The target is a DUF6966 domain-containing protein from Gammaproteobacteria, and the sequence used here may be just one domain of it.

Here is the target: MKTLIQLLMTCEALLRSVGETFWADKIQAVLKRGGNSLDLYLLEEILSWYGGMGSFNDLMISEYNDHLVEGKDEEKLNNDLNRLRNEIYQEAVRLKRA

Our binder is a nanobody of 117 residues, which starts as: QVQLQESGGGLVQAGGSLRLSCKASGIILEDYVNTWYRQAPGKERELVALIYDEVTKYTVDSVKGRFTISRDNVQNTVYLEMNNLKPEDTAVYYCNAYDLDGSPDYWGQGTQVTVSS

Computed backbone of the complex, before any changes:
């Protein structure tokens, strides 16, 4: 089973590789504050990323968003981002309920 | 049938080096996020390094500058090069292949690394 920490680290690496530093830095901050585990406060912070316009949920990897996509498959990157973002949400909800 | 097989572990003195290998069959590692984990006696399994693609890699702070993850797509093998080893690096090291399409991830059986002081 994938862990929330594995999902977050994968997502940070992907976003940083395409120059999406705003969201990559937000993920990194959570990882540094949480270490090997994420408490309820950090879970609520992660969940706060999902909602409204301009949220993490609206992020798209695109040359039009100044992302570094030269030589990369934008469709695959966005499919991977969509999967990661959904799994991060689901796992954060699961852990908050536990 | 999918198999991940780790090798390259062993006993080494502090300051030494080892290279771990994880050879895959039944999948193409390039299509997966490849991760090394370790588990020391009495501790939780922890992520050490991951590789999303040839230029997109992550290592945790405790091993940054000492451990390097890489992948050889021709040999379908992922590596963890470990330098300047310390007794606290003693653990069983596990290879993991994580599929972003929602399939279950795959795990190797682990290889023991023991660093003597």
């Amino acid at each position: 089973m994938k862990t929330l920490i594995q999902l977050l680290m994968t997502c940070e690496a992907l976003l940083r590789s395409v120059g999406e530093t705003f969201w990559a830095d937000k993920i990194q901050a959570v990882l540094k504050r949480g270490g090997n585990s994420l408490d309820l406060y950090l879970l609520e912070e992660i969940l706060s990323w999902y909602g409204g316009m301009g949220s993490f949920n609206d992020l798209m990897i695109s040359e039009y968003n100044d992302h570094l996509v030269e030589g990369k498959d934008e469709e695959k990157l966005n499919n991977d981002l969509n999967r990661l973002r959904n799994e991060i949400y689901q796992e954060a909800v699961r852990l908050k309920r536990a | 049938q999918v198999q991940l097989q780790e090798s390259g572990g062993g006993l080494v003195q502090a300051g030494g080096s080892l290279r771990l290998s994880c050879k895959a069959s039944g999948i193409i590692l390039e299509d997966y996020v490849n991760t090394w984990y370790r588990q020391a006696p009495g501790k939780e399994r922890e992520l050490v390094a991951l590789i999303y693609d040839e230029v997109t890699k992550y290592t945790v702070d405790s091993v940054k500058g000492r451990f390097t993850i890489s992948r050889d797509n021709v040999q379908n093998t992922v590596y963890l090069e470990m330098n300047n080893l310390k007794p606290e690096d003693t653990a069983v090291y596990y290879c993991n292949a994580y599929d972003l399409d929602g399939s279950p991830d795959y795990w190797g059986q682990g290889t023991q690394v023991t660093v003597s002081s």

The site is mostly helical. An early stretch of the target supplies K2, Q6, L7, M9, T10, A13, L14 and S17, a later stretch supplies K76, D80, R83, L84 and E87, and K72 lies in a loop. Residues are numbered sequentially along each chain, with no antibody numbering scheme. Every structure and every effect on binding that we will see is a computer prediction, with nothing measured. Each variant makes one substitution in the nanobody and is compared with the parent sequence, meaning the best design up to that point.

We begin in CDR3 with Y98L, and predicted binding is stronger. The tyrosine lies against the target's K2 and Q6, while the leucine keeps only Q6. A lost contact does not explain a gain, though a compact aliphatic side chain may simply sit more comfortably against this helix than a ring. Y98L enters the parent sequence.

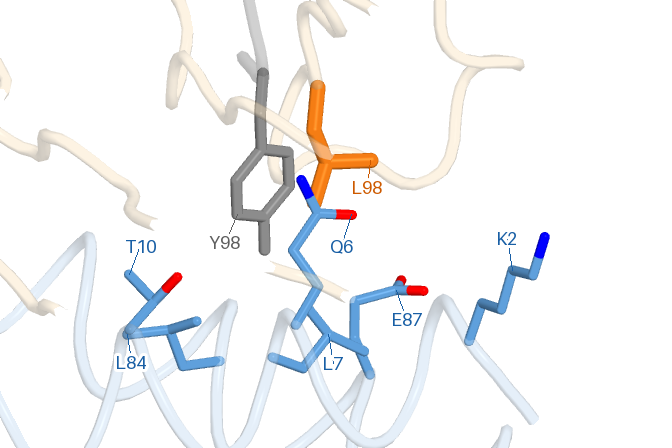
Y98L near the target's K2, Q6 and L7, with the old side chain in gray, the new one in orange and target residues in blue. Dashes in these pictures mark polar contacts in a single prediction; some don't hold up in repeat predictions, and the text doesn't count them.

V33W, in CDR1, makes predicted binding much weaker. The valine rests on the target's T10, and the tryptophan reaches L14 as well. The binder gains a backbone hydrogen bond to R83, but its T35 loses the hydrogen bond to Q6, and its Y52 lets go of L14 and K76. The large ring probably pushes its neighbors out of place.

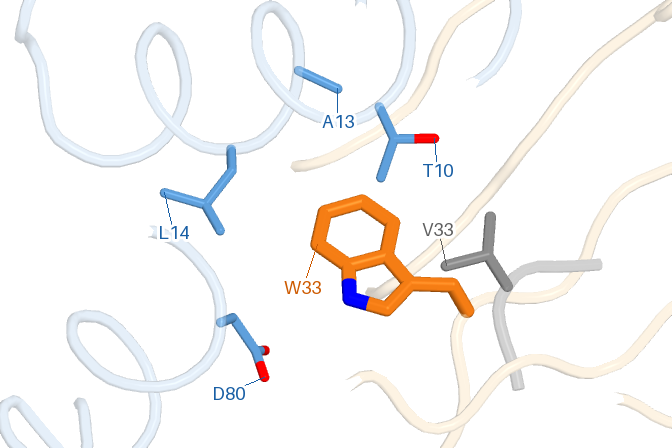
V33W with the target's T10, A13, L14 and D80.

Back in CDR3, L100S gives far weaker predicted binding. The leucine nestles against the target's D80, R83 and L84, whereas with serine the nanobody cannot be placed reliably at all. That suggests an important hydrophobic anchor, which a small polar side chain cannot replace.

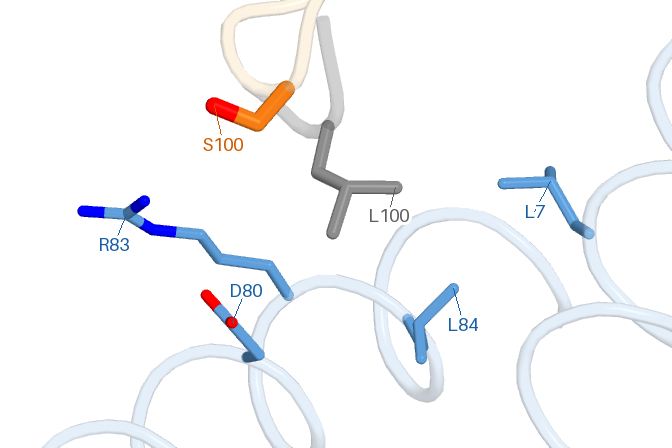
L100S laid onto the parent's pose, near the target's L7, D80, R83 and L84.

With L50V in CDR2, predicted binding is about the same. The leucine covers the target's M9 and T10, and the shorter valine only M9. Small gains at I5, Q6 and K2 may offset losses at L14, K76 and D80. The parent sequence keeps its leucine.

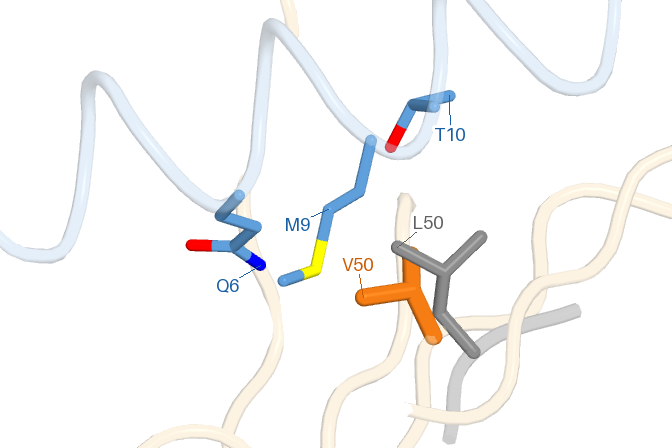
L50V beside the target's Q6, M9 and T10.

Predicted binding is weaker for T35A, in CDR1. The threonine forms a hydrogen bond with the target's Q6, which the alanine hardly reaches. A glutamine amide enclosed in an interface needs polar partners, and removing the hydroxyl likely leaves it less well satisfied.

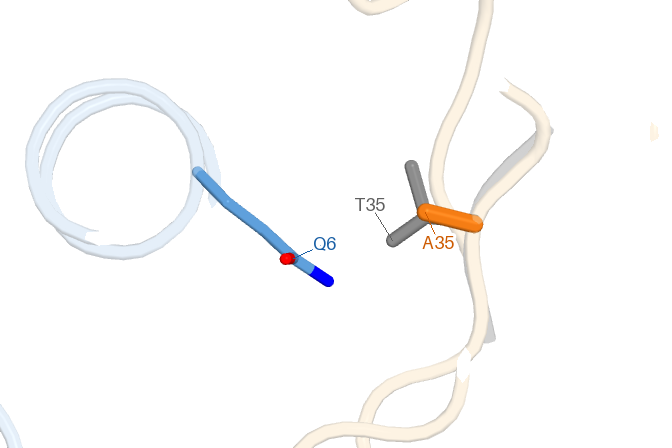
T35A and the target's Q6.

L98S returns us to CDR3, and it weakens predicted binding. The serine touches the target's K2 in place of Q6, and the binder's framework Y37 loses its hydrogen bond to Q6. The binder's D99 and D105 both gain salt bridges to K2, yet these apparently cannot make up for looser contact around the glutamine.

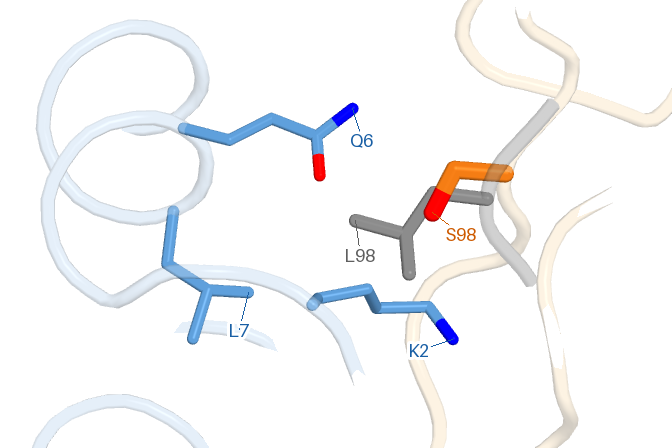
L98S with the target's K2, Q6 and L7.

For L50R, in CDR2, predicted binding is much weaker. Where the leucine lies on the target's M9 and T10, the arginine yields no trustworthy model of the complex. Since valine is tolerated here, the likely trouble is forcing a long, charged side chain onto a largely nonpolar patch.

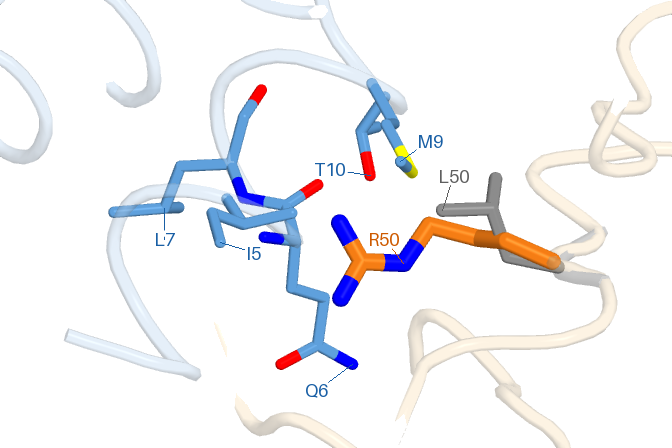
L50R laid onto the parent's pose, near the target's Q6, M9 and T10.

D101N, in CDR3, leaves predicted binding essentially unchanged. The aspartate only grazes the target's E87, while the asparagine leans on R83 and forms a hydrogen bond with it. That bond brings no evident benefit, perhaps because water serves a surface arginine just as well. We keep the aspartate.

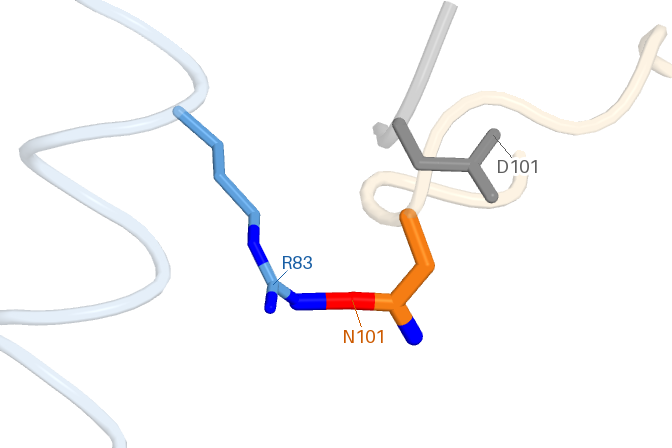
D101N and the target's R83.

Now take V55Y in CDR2, where predicted binding comes out stronger. The valine is barely within reach of the target's loop residue K72, but the tyrosine lies against it. An aromatic ring is a good partner for the long stem of a lysine, and that seems to outweigh the contacts the binder's Y52 loses with L14 and K76, and its L100 with D80. The parent sequence now carries Y98L and V55Y.

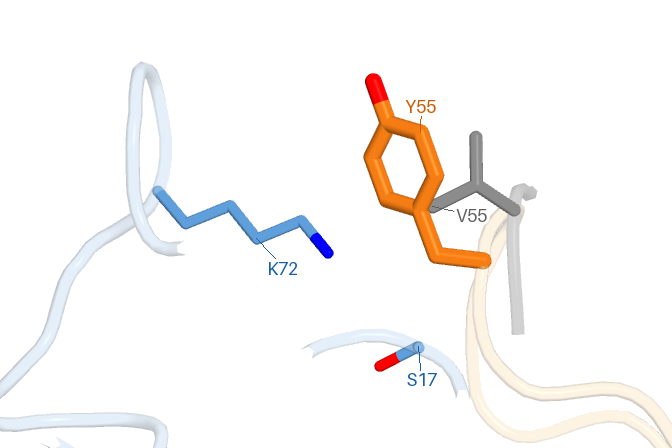
V55Y with the target's S17 and K72.

G102T, in CDR3, leads to far weaker predicted binding. The glycine skims the target's E87 and the threonine skims K2, so direct contacts tell us little. The binder's Y55 leaves K72 and its R45 leaves K2, while its Y52 gains L14, K76 and L77. The loop may need a backbone shape that glycine allows and a branched residue resists.

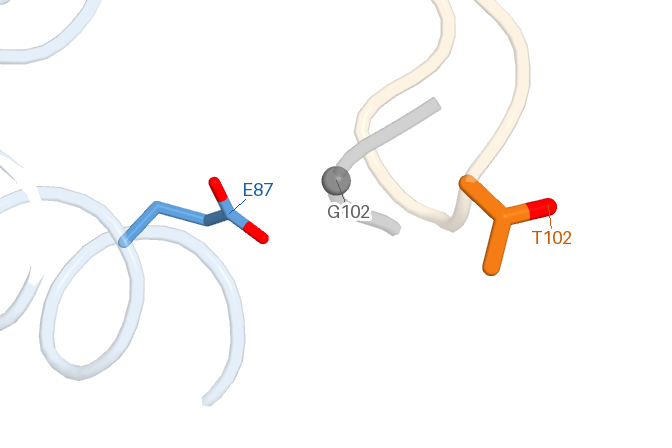
G102T near the target's E87.

When we try L100F in CDR3, predicted binding is weaker. The phenylalanine retains the leucine's contacts with the target's R83 and L84 and adds L7 and T10, although the binder's R45 comes off K2. Taken with the serine result, this suggests a spot that wants a hydrophobic side chain of leucine's size and shape.

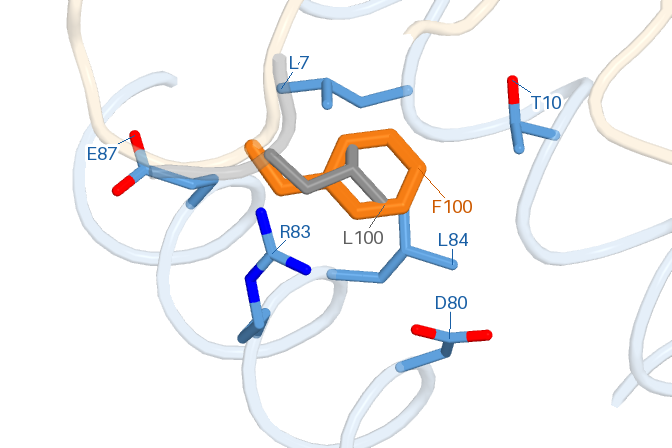
L100F among the target's L7, T10, R83 and L84.

T35L, in CDR1, greatly weakens predicted binding. The hydrogen bond to the target's Q6 disappears, and the leucine finds no lasting contact of its own. The binder's L47 and L98 also come away from Q6, and gains at E12, L14 and S17 do not compensate. Both alanine and leucine remove the hydroxyl, but leucine probably adds crowding too.

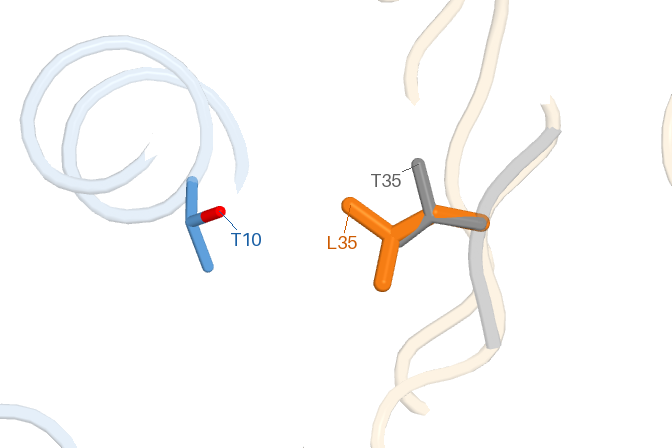
T35L near the target's T10, with the parent binder laid onto the variant's pose.

Weaker predicted binding follows from N96Y, in CDR3. The asparagine's hydrogen bond to the target's Q6 gives way to a ring lying against M1 and Q6. Elsewhere, the binder's Y52 gains contacts, but Y55 loses K72, T56 loses L14 and L100 loses R83. A small polar partner seems to suit Q6 better than a bulky one.

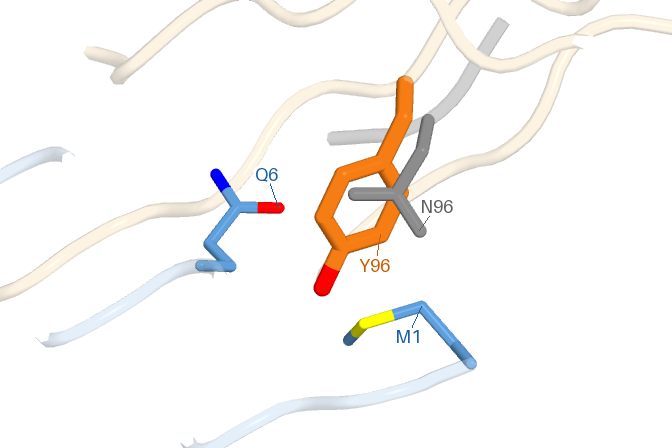
N96Y with the target's M1 and Q6.

With L98N in CDR3, predicted binding is much weaker. In the current parent the leucine touches the target's Q6 and L7. The asparagine turns to K2 instead, and the binder's N96 loses its hydrogen bond to Q6. Serine shows a similar pattern, so the leucine may both cover the helix and steady the hydrogen bonds beside it.

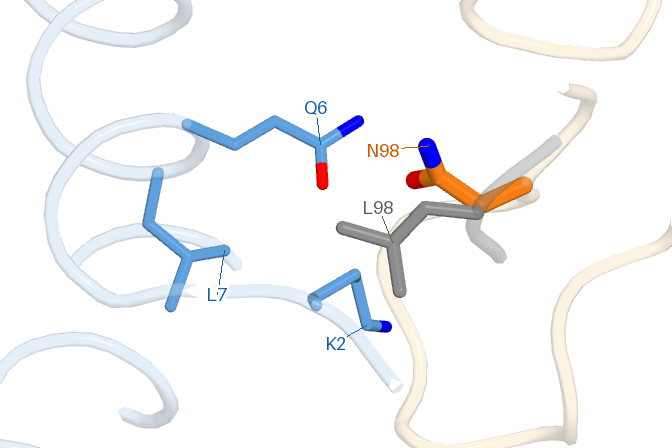
L98N beside the target's K2, Q6 and L7.

Y55L, in CDR2, results in weaker predicted binding. The tyrosine's contact with the target's K72 is gone, and the leucine merely brushes S17. The binder's Y52 recovers L14 and K76, without making up the difference. Neither valine nor leucine engages the lysine well, which points to the reach or flat face of the ring.

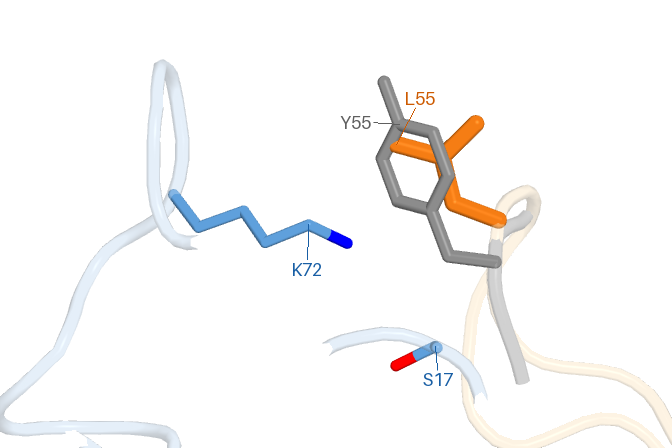
Y55L with the target's S17 and K72.

Nearby in CDR2, Y52L makes predicted binding stronger. The tyrosine touches the target's D80 and forms a hydrogen bond with it. The leucine gives up that bond, stays against D80 and adds T10. At the target's K2, a salt bridge from the binder's D105 appears as the contact from R45 goes. A snugger nonpolar fit is plausibly worth more here than the hydrogen bond. Y52L joins the parent sequence.

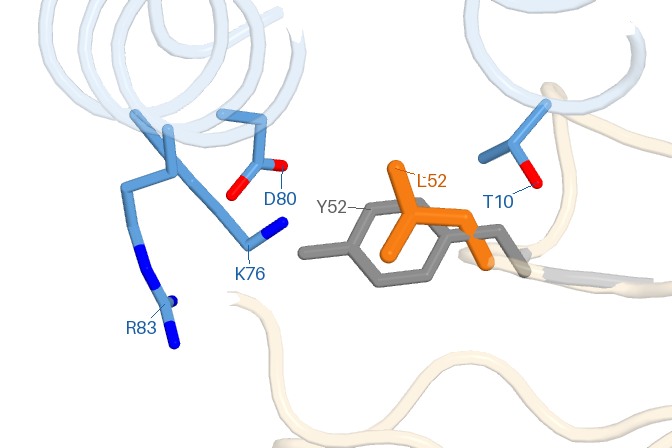
Y52L among the target's T10, K76, D80 and R83.

Predicted binding hardly moves with D53S, also in CDR2. The aspartate forms a salt bridge with the target's K76 but sits close to the like charge of D80, and the serine scarcely meets either. Attraction and repulsion may roughly cancel, and the binder's D31 also takes over the bridge to K76. The aspartate stays.

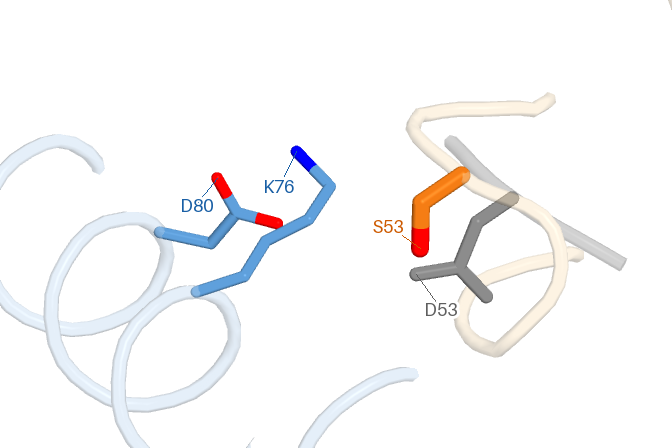
D53S with the target's K76 and D80.

T56V, again in CDR2, produces no clear change in predicted binding. Threonine and valine are nearly the same shape, and both rest on the target's A13 and L14, with the binder's Y58 now touching A13 too. The hydroxyl appears dispensable, but we gain no reason to replace it.

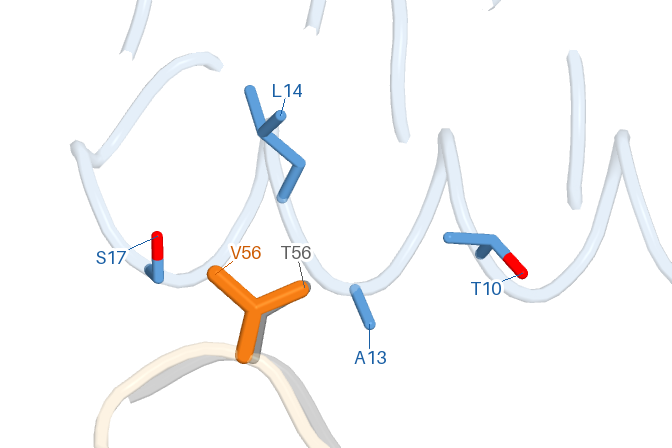
T56V near the target's T10, A13, L14 and S17.

For T56I, predicted binding is likewise about equal to the parent's. The isoleucine meets the same target residues, A13 and L14, and its extra carbon finds no new partner. This position seems to accept any of the three beta-branched side chains, and the threonine remains.

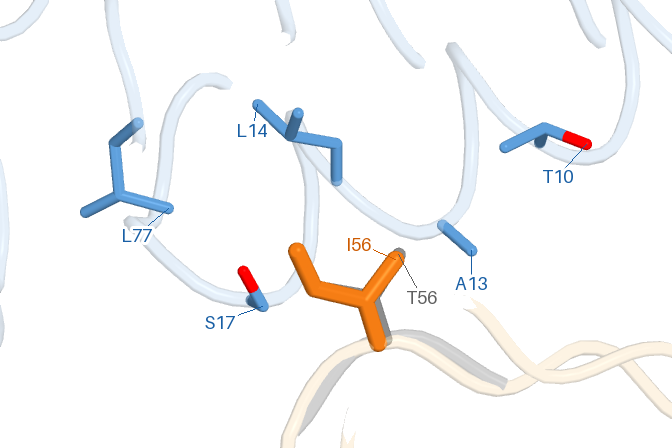
T56I near the target's A13, L14, S17 and L77.

The best design overall therefore combines Y98L, V55Y and Y52L. Its predicted binding is far stronger than that of the starting nanobody, and its interface is modelled with confidence.

Its sequence is: QVQLQESGGGLVQAGGSLRLSCKASGIILEDYVNTWYRQAPGKERELVALILDEYTKYTVDSVKGRFTISRDNVQNTVYLEMNNLKPEDTAVYYCNALDLDGSPDYWGQGTQVTVSS

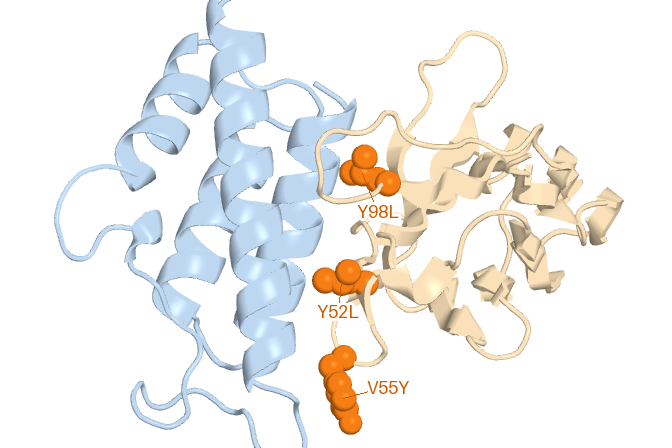
The final complex, with the target in pale blue, the binder in pale orange and the side chains that differ from the start as orange spheres.

So what does this target want from a binder? The predictions favor polar partners around its Q6, supplied by the binder's T35, Y37 and N96, with small side chains at 35 and 96. Around these they favor medium-sized aliphatic residues: V33 on the target's T10, leucine or valine at 50 on M9, L52 on T10 and D80, L98 on Q6 and L7, and L100 on R83 and L84. They also favor a tyrosine at binder position 55 to reach the target's K72, and keeping the glycine at 102. Positions 53, 56 and 101 tolerate the modest changes tried.

The predictions disfavor large rings at binder positions 33, 96, 98 and 100, small polar residues at 98 and 100, arginine at 50, and losing the hydroxyl at 35. Extra contacts or salt bridges do not by themselves bring stronger predicted binding. What the models reward is side chains that fit the helical surface and leave the hydrogen bonds to the target's Q6 intact.